# A nanobody against the polar strands of a polymer-forming cytoskeletal protein

A surface rich in charged and amide side chains poses a chemical problem for any binder. Its groups are already well solvated, so burying them is costly unless the binder replaces the water with well-placed partners. The site here, on a polymer-forming cytoskeletal protein from Gammaproteobacteria, was such a surface: a set of strands and adjoining loops with few hydrophobic side chains. The binder was a 125-residue nanobody.

Target sequence: MKRMNVTMQNGSVSIDGRSFTGRSICIIGDKVIVDGVEQAGELVGDIQVKVDGNVESLQTISGDVVANDIGSVTTTSGDVECQSITGNVKTISGDVRSRQIGGSVNTVSGSIKR

Starting nanobody: QVQLVESGGGSVQAGGSLRLSCAASGRTFRLHNTAWFRQAPGKERENVAVINWNGGSTYYAESVKGRFTISRDNAKNTVYLQMNSLKPEDTAVYYCAASSSFYYDPERESSYDYWGQGTQVTVSS

Residues are numbered sequentially along each chain, not by an antibody scheme. All structures and binding effects described here were computed, and none was measured in a laboratory. Each design was made from the running best, initially the starting nanobody, and compared with it. Substitutions always refer to the binder.

## CDR1 and CDR3 across the strands

When Arg30→Asn and Leu31→Phe in CDR1 were modeled with Ser111→Thr and Tyr114→Phe in CDR3, the complex was essentially unaffected. Binder Asn30 lost arginine's hydrogen bond and packing with target Gln48. Phe31 kept leucine's packing on target Gln48, Lys50 and Val66 and added Val49, but lacked its backbone hydrogen bond to Lys50. Thr111 gained a backbone hydrogen bond to target Arg99, while Phe114, having no hydroxyl, only packed against target Glu81 and Arg97. Binder Arg27 and Trp53 also lost some contacts. Gains may have offset losses, and the starting design remained the running best.

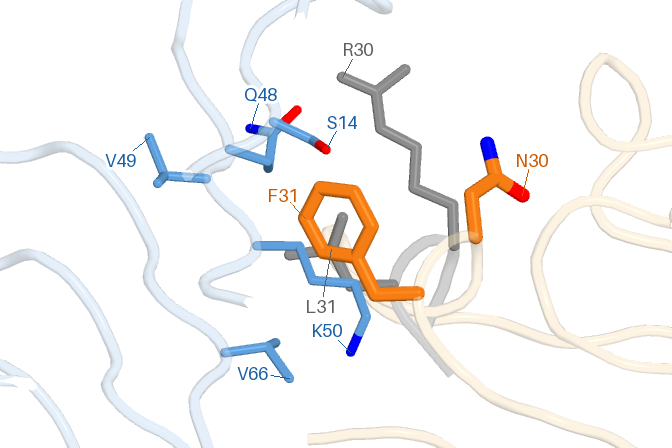
Leu31→Phe and Arg30→Asn near target Gln48, Val49, Lys50 and Val66, with old side chains gray, new ones orange and target residues blue. Only one of the repeated predictions is pictured each time, with dashes for its possible hydrogen bonds; the description keeps to bonds found in a majority of the models.

For His32→Lys in CDR1, predicted affinity fell far below the running best. Histidine had hydrogen-bonded to target Glu81, and lysine might seem a natural partner for that carboxylate, yet no reliable bound arrangement emerged. The position probably depended on the compact ring's shape and reach, which a favorable charge could not replace.

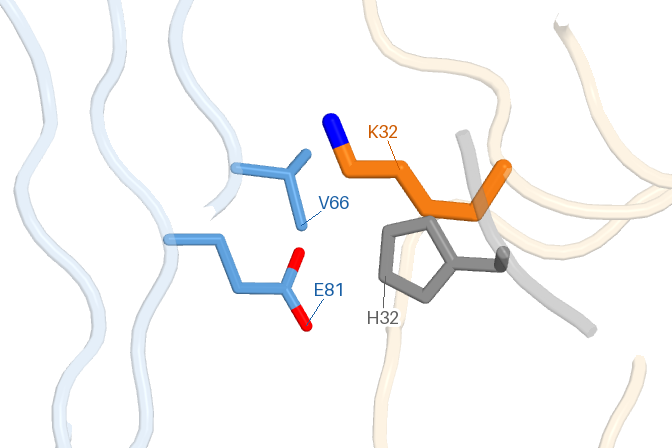
His32→Lys beside target Val66 and Glu81.

The predicted outcome of Arg27→Pro with Ser111→Trp was a large loss of target engagement. Binder Arg27, in CDR1, had formed salt bridges with target Asp64 and Asp79, a backbone hydrogen bond to Gln48 and a hydrogen bond to the Ser77 backbone. Proline offers neither side-chain donors nor a backbone NH. Binder Ser111 had only grazed target Arg99, but tryptophan added considerable bulk there. The complex could not be placed with confidence, and either substitution could have been responsible.

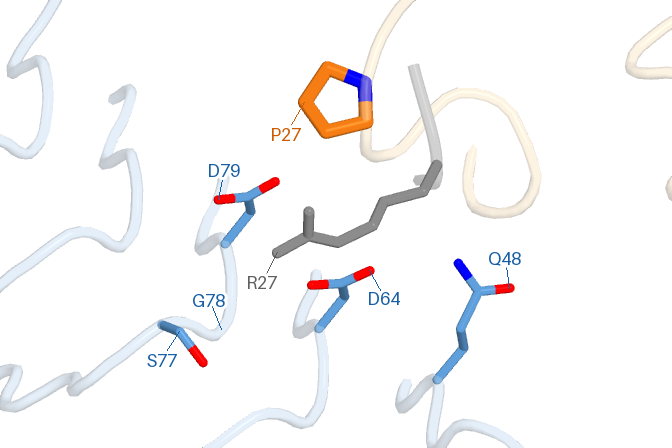
Arg27→Pro near target Gln48, Asp64, Ser77 and Asp79.

Introducing Phe102→Arg in CDR3 gave much looser predicted binding. The phenyl ring had rested against target Lys50 and Asp52, and the variant found no dependable docking position. Arginine could in principle pair with the aspartate, but a positive charge beside the lysine may have been harder to accommodate than an uncharged side chain.

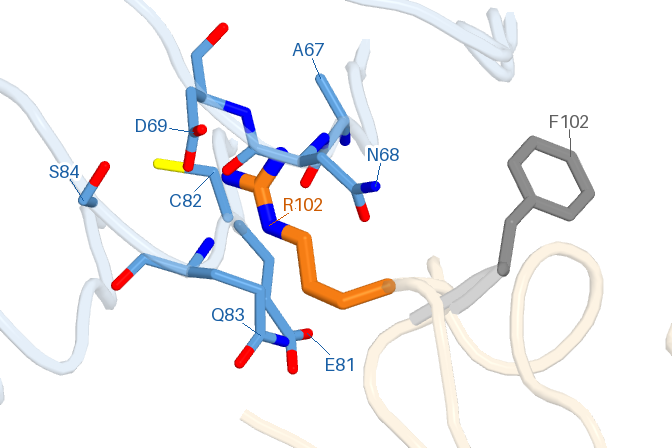
Phe102→Arg, laid onto the earlier design's pose, near target Asn68, Asp69, Glu81 and Gln83.

The variant combining Arg27→Pro, Ser101→Asn, Phe102→Ile and Ser111→Gly was predicted to be far less able to bind. It removed the arginine's salt bridges again, altered the binder residues lying against target Gln83, Lys50 and Asp52, and made position 111 more flexible. Its placement on the target was uncertain. Both designs with Pro27 had now fared badly, which made proline a suspect, although neither tested it alone.

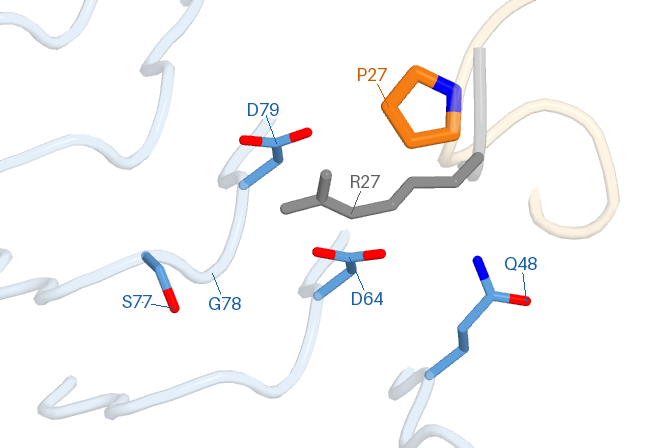
Arg27→Pro with target Gln48, Asp64, Gly78 and Asp79.

When Phe102→Met and Tyr114→Phe were modeled together, the stability of the complex hardly changed. Flexible, uncharged methionine kept the packing on target Lys50 and Asp52, and added packing and a backbone hydrogen bond with Asn68. Binder Phe114 again lay against target Glu81 and Arg97 without hydrogen-bonding to them. Neither the ring at 102 nor the hydroxyl at 114 appeared essential, but the pair was not carried forward.

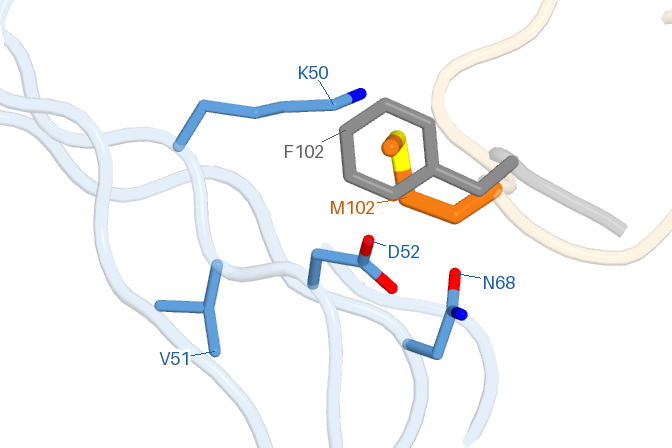
Phe102→Met among target Lys50, Val51, Asp52 and Asn68.

## The Val66 patch and the CDR3 loop

For Thr28→Leu in CDR1, predicted affinity improved on the running best. Both residues packed on target Asp64 and Val66, so the partners were unchanged. Val66 is one of the site's few nonpolar side chains, and leucine plausibly covered it better than the smaller, partly polar threonine. The gain came even though binder Arg30 lost its hydrogen bond to target Gln48. This design became the running best.

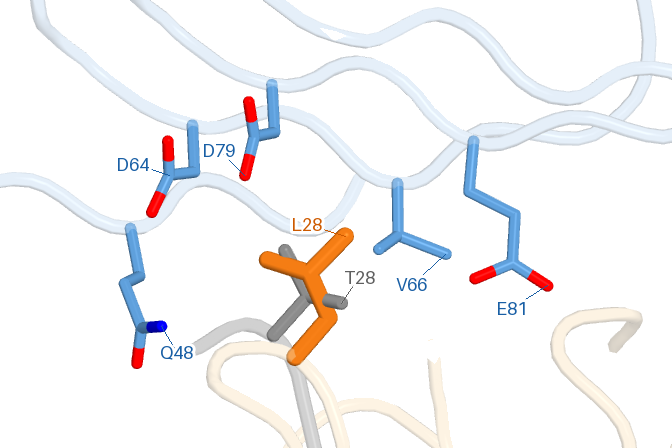
Thr28→Leu near target Gln48, Asp64, Val66 and Glu81.

The computed outcome of Phe102→Leu was no real change in engagement. Leucine made no persistent target contact where phenylalanine had packed on target Lys50 and Asp52, and the hydrogen bond from binder Arg30 to target Gln48 returned. The ring's packing therefore seemed dispensable, suggesting that arginine had suffered from what it introduced more than from what it removed. The running best kept Phe102.

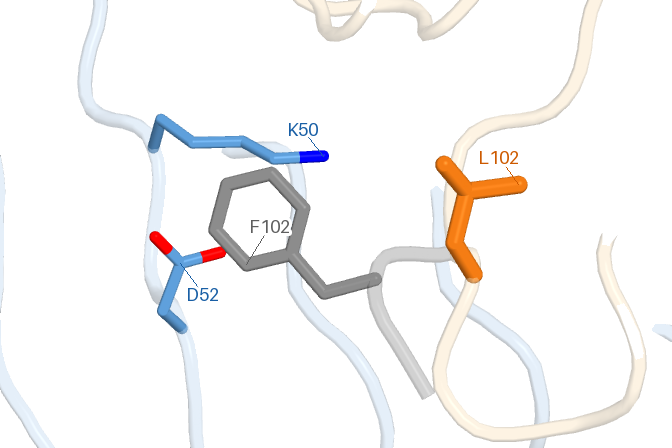
Phe102→Leu near target Lys50 and Asp52.

Introducing Tyr112→Gln in CDR3 left predicted binding steady. Both side chains merely brushed target Arg99, so there was little to lose. Elsewhere, binder Phe102 picked up packing on target Val51 and binder Ser100 lost its packing on target Glu81. The substitution was not kept.

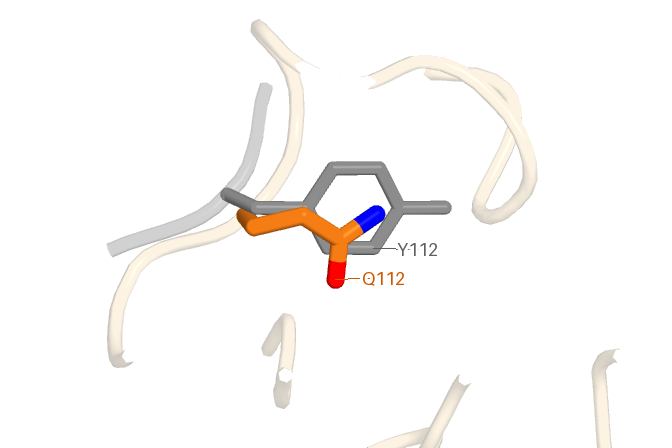
Tyr112→Gln, with no target residue close enough to be drawn.

The Leu28→Phe variant was expected to be far less able to bind the target. Leucine's packing on target Asp64 and Val66 gave way to a complex with no well-defined geometry. Taken with the threonine result, this suggested a limit on size or shape: leucine suited the space better than threonine, whereas a rigid aromatic ring probably did not fit.

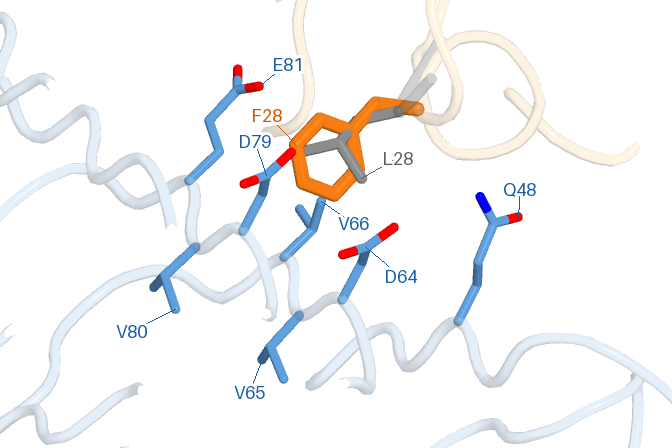
Leu28→Phe among target Gln48, Asp64, Val66, Asp79 and Glu81.

When Leu31→Pro, Phe102→Val, Tyr104→Arg and Tyr114→Phe were modeled, the complex was strongly destabilized. Binder Leu31 had packed on target Lys50 and Val66 and made a backbone hydrogen bond to Lys50, an arrangement that proline could distort. The CDR3 substitutions changed residues touching target Lys50, Asp52, Gln83, Glu81 and Arg97. No trustworthy pose remained to show which mattered, although Phe114 had been tolerated in earlier combinations.

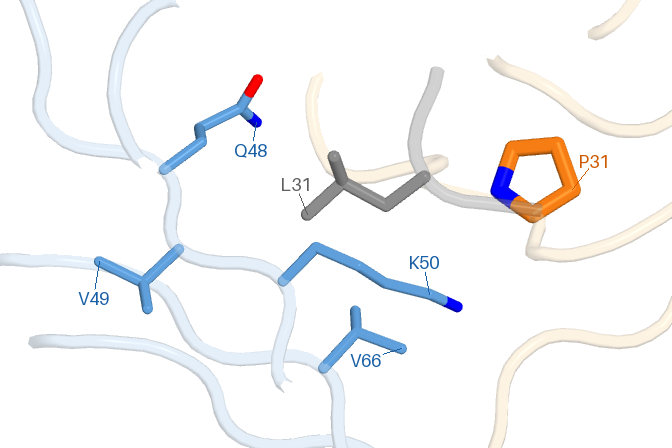
Leu31→Pro, laid onto the earlier design's pose, near target Gln48, Val49, Lys50 and Val66.

## CDR3 beside the target's loops

For Tyr103→Asn, predicted affinity did not depart from the running best. Tyrosine had hydrogen-bonded to target Asp52 and packed on Asn68, while the shorter asparagine only just reached Asn68. Those contacts evidently contributed little on balance, perhaps because water could satisfy the aspartate equally well.

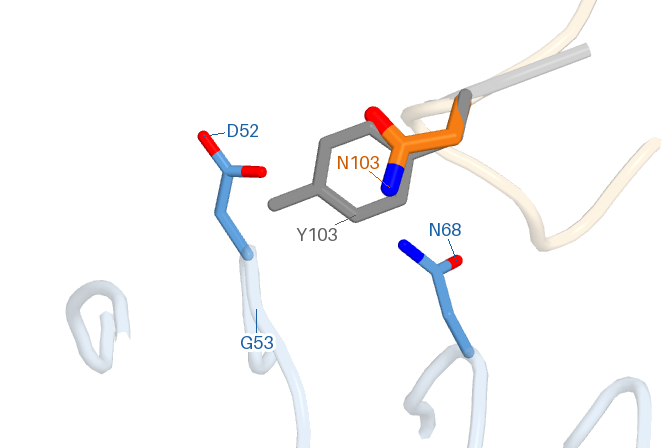
Tyr103→Asn near target Asp52, Gly53 and Asn68.

The predicted outcome of Tyr104→Thr was no appreciable change in engagement. The aromatic ring had leaned on target Gln83, whereas threonine held no lasting contact. Binder Arg30 regained its hydrogen bond to target Gln48, so some compensation was possible.

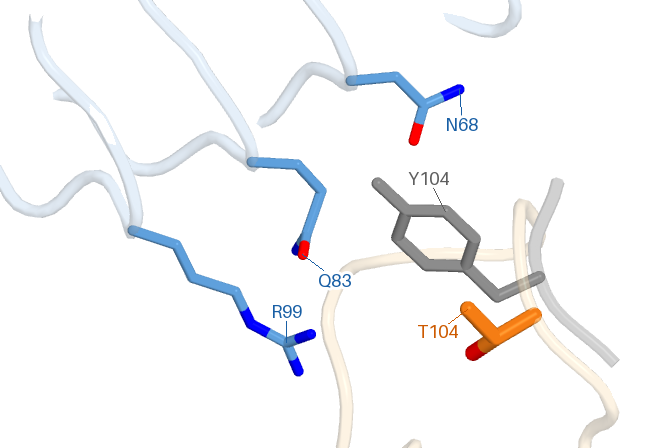
Tyr104→Thr near target Asn68, Gln83 and Arg99.

Introducing Tyr104→Gly also left computed binding steady. The packing on target Gln83 disappeared, and the bond between binder Arg30 and target Gln48 again returned. Since even removing the side chain was tolerated, position 104 appeared peripheral. None of these tyrosine replacements was carried forward.

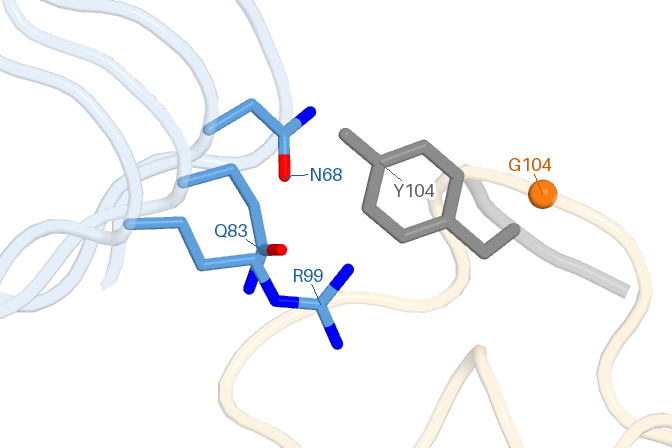
Tyr104→Gly beside target Asn68, Gln83 and Arg99.

The variant carrying Leu28→Thr, Leu31→Ile, His32→Tyr and Ser101→Gly was predicted to be much less able to bind. It undid the earlier gain at 28, put a β-branched residue against target Lys50 and Val66, and enlarged the binder's partner for target Glu81. It also removed the serine that, in the running best, hydrogen-bonded to target Asn68 and packed on Gln83. No convincing complex resulted. Disruption of CDR1 was a plausible cause, but no substitution was isolated.

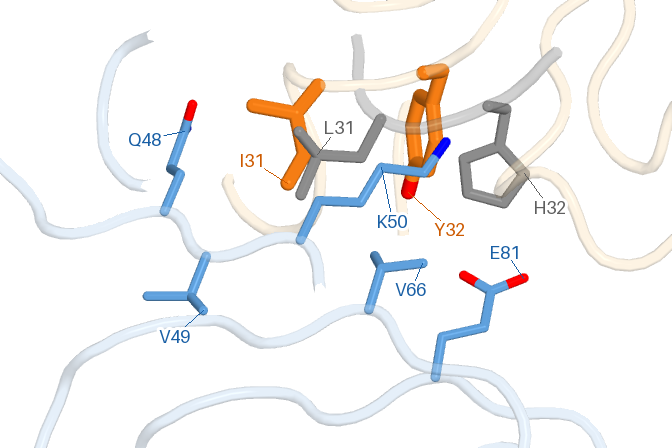
Leu31→Ile and His32→Tyr near target Gln48, Lys50, Val66 and Glu81.

When Ser101→Gly and Tyr103→Arg were modeled, the complex was stabilized. Neither new residue held a consistent target contact, so the serine's interactions with target Asn68 and Gln83 and the tyrosine's with Asp52 and Asn68 were lost. Between them, binder Phe102 gained packing on target Asn68 and Gln83, while binder Ser100 lost its packing on target Glu81. The loop may have settled into a better shape, although the contacts did not reveal which substitution helped. Both entered the new running best.

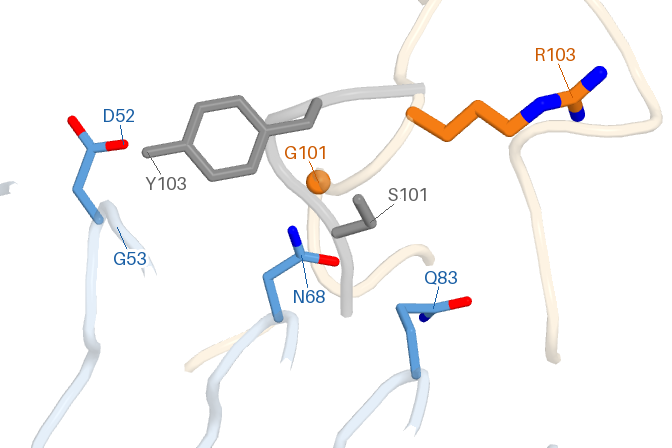
Tyr103→Arg and Ser101→Gly near target Asp52, Gly53, Asn68 and Gln83.

For Phe102→Leu, Arg108→Pro, Ser111→Thr and Tyr112→Gln together, predicted affinity rose far above the running best. Leu102 gave up phenylalanine's broad packing on target Lys50, Val66, Ala67 and Gln83, but stayed against Asn68 and formed a backbone hydrogen bond to it. Where their predecessors had no stable contact, Thr111 made backbone hydrogen bonds to target Gln83 and Arg99, and Gln112 did so to Arg99. Position 108 had no steady target contact before or after, though proline may have stiffened the loop.

The effects spread across the interface. Binder Leu28 gained packing on target Gln48, binder His32 on target Val66, and binder Trp53 hydrogen-bonded to target Asp52. Binder Asp113 no longer sat close to the like charge of target Glu81, while hydrogen bonds from binder Arg27 and Tyr114 to target Ser77 and Arg97, respectively, were lost. Leu102 and Gln112 had each been neutral alone on an earlier background, so the gain could be credited only to the combination in this setting. All four were carried into the running best.

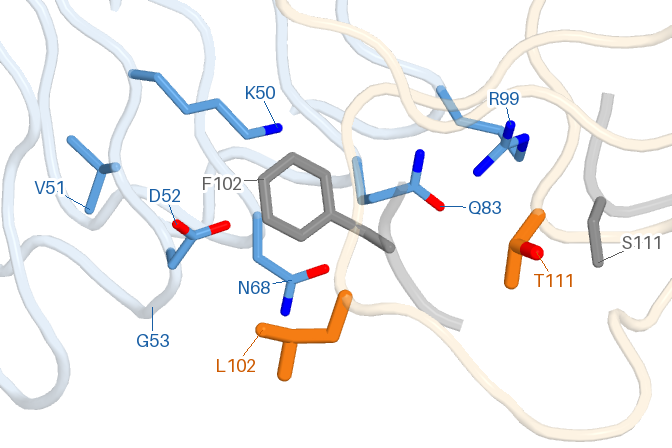
Phe102→Leu and Ser111→Thr with target Lys50, Asp52, Asn68, Gln83 and Arg99.

## The acidic pair and the Lys50 strand

The computed outcome of Arg27→His with Ser110→Ala was about the same engagement of the target. Histidine kept the backbone hydrogen bond to target Gln48 and replaced the salt bridges to Asp64 and Asp79 with hydrogen bonds. Ala110 kept serine's backbone hydrogen bond to target Arg99, which needed no hydroxyl. The acidic pair thus seemed to accept a donor without a full positive charge. The running best was unchanged.

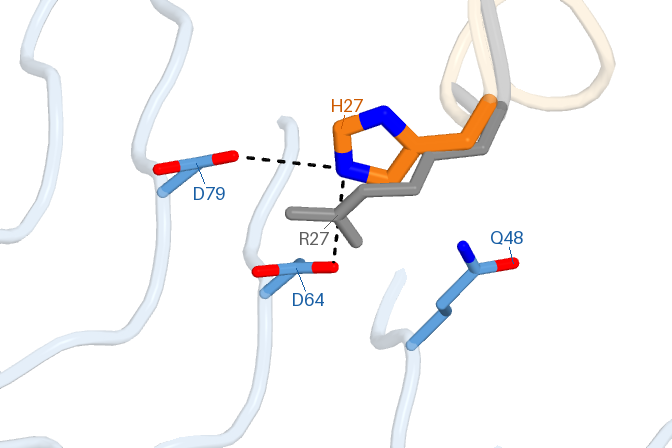
Arg27→His facing target Gln48, Asp64 and Asp79.

Introducing Leu31→Ile, Trp53→His, Ser99→Glu and Leu102→Tyr gave far looser predicted binding. Binder Leu31 and Trp53, the latter in CDR2, had both packed on target Lys50, with the tryptophan also touching Ser14 and hydrogen-bonding to Asp52. Binder Ser99 had hydrogen-bonded to target Gln83, and binder Leu102 had lain against target Asn68. The variant could not be docked reliably. Reduced cover over the lysine, an added negative charge or crowding could each have contributed, and none of the substitutions was kept.

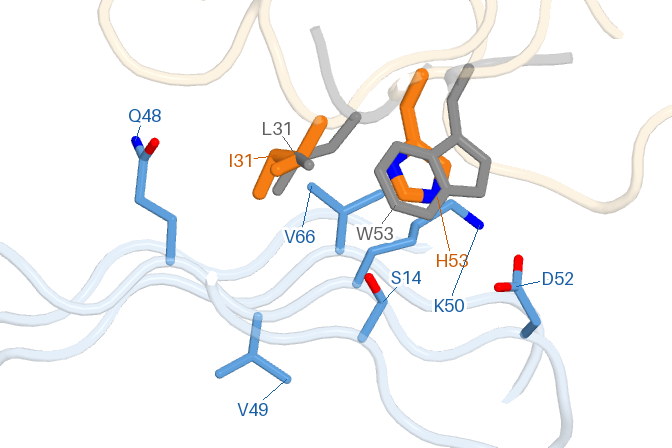
Leu31→Ile and Trp53→His around target Ser14, Gln48, Lys50, Asp52 and Val66.

## The whole interface

The best design overall carried Thr28→Leu, Ser101→Gly, Phe102→Leu, Tyr103→Arg, Arg108→Pro, Ser111→Thr and Tyr112→Gln. It was predicted to bind far better than the starting nanobody, and its interface was modeled with confidence.

Final sequence: QVQLVESGGGSVQAGGSLRLSCAASGRLFRLHNTAWFRQAPGKERENVAVINWNGGSTYYAESVKGRFTISRDNAKNTVYLQMNSLKPEDTAVYYCAASSGLRYDPEPESTQDYWGQGTQVTVSS

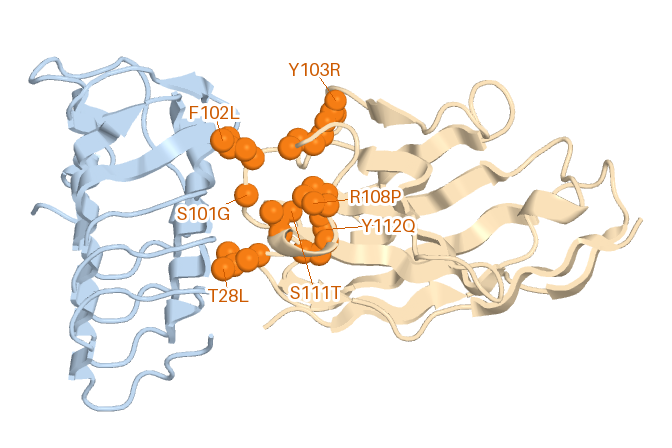
The whole final complex, with the target pale blue, the binder pale orange and side chains that differ from the start as orange spheres.

The predictions favored a closely fitted CDR1. Binder position 27 suited a hydrogen-bond donor, arginine or histidine, facing target Asp64 and Asp79. Position 28 favored leucine over target Val66, and position 32 favored histidine over lysine beside target Glu81. Binder Leu31 and Trp53 covered target Lys50, although neither was tested alone.

In CDR3, the predictions favored a loop that presented its backbone to the target, with binder position 102 meeting target Asn68 and positions 110 to 112 meeting target Arg99. An uncharged residue such as leucine suited 102, and the tyrosines at 103 and 104 were dispensable. Binder Ser99, Ser100 and Asp113 supplied polar partners for target Gln83, Asp113 also paired with target Arg99, and binder Tyr114 lay against target Glu81 and Arg97.

The clearest substitutions to avoid were phenylalanine at binder position 28, lysine at 32 and arginine at 102, each predicted to be very damaging alone. Proline at 27 or 31 and isoleucine at 31 were also suspect, but appeared only alongside other changes.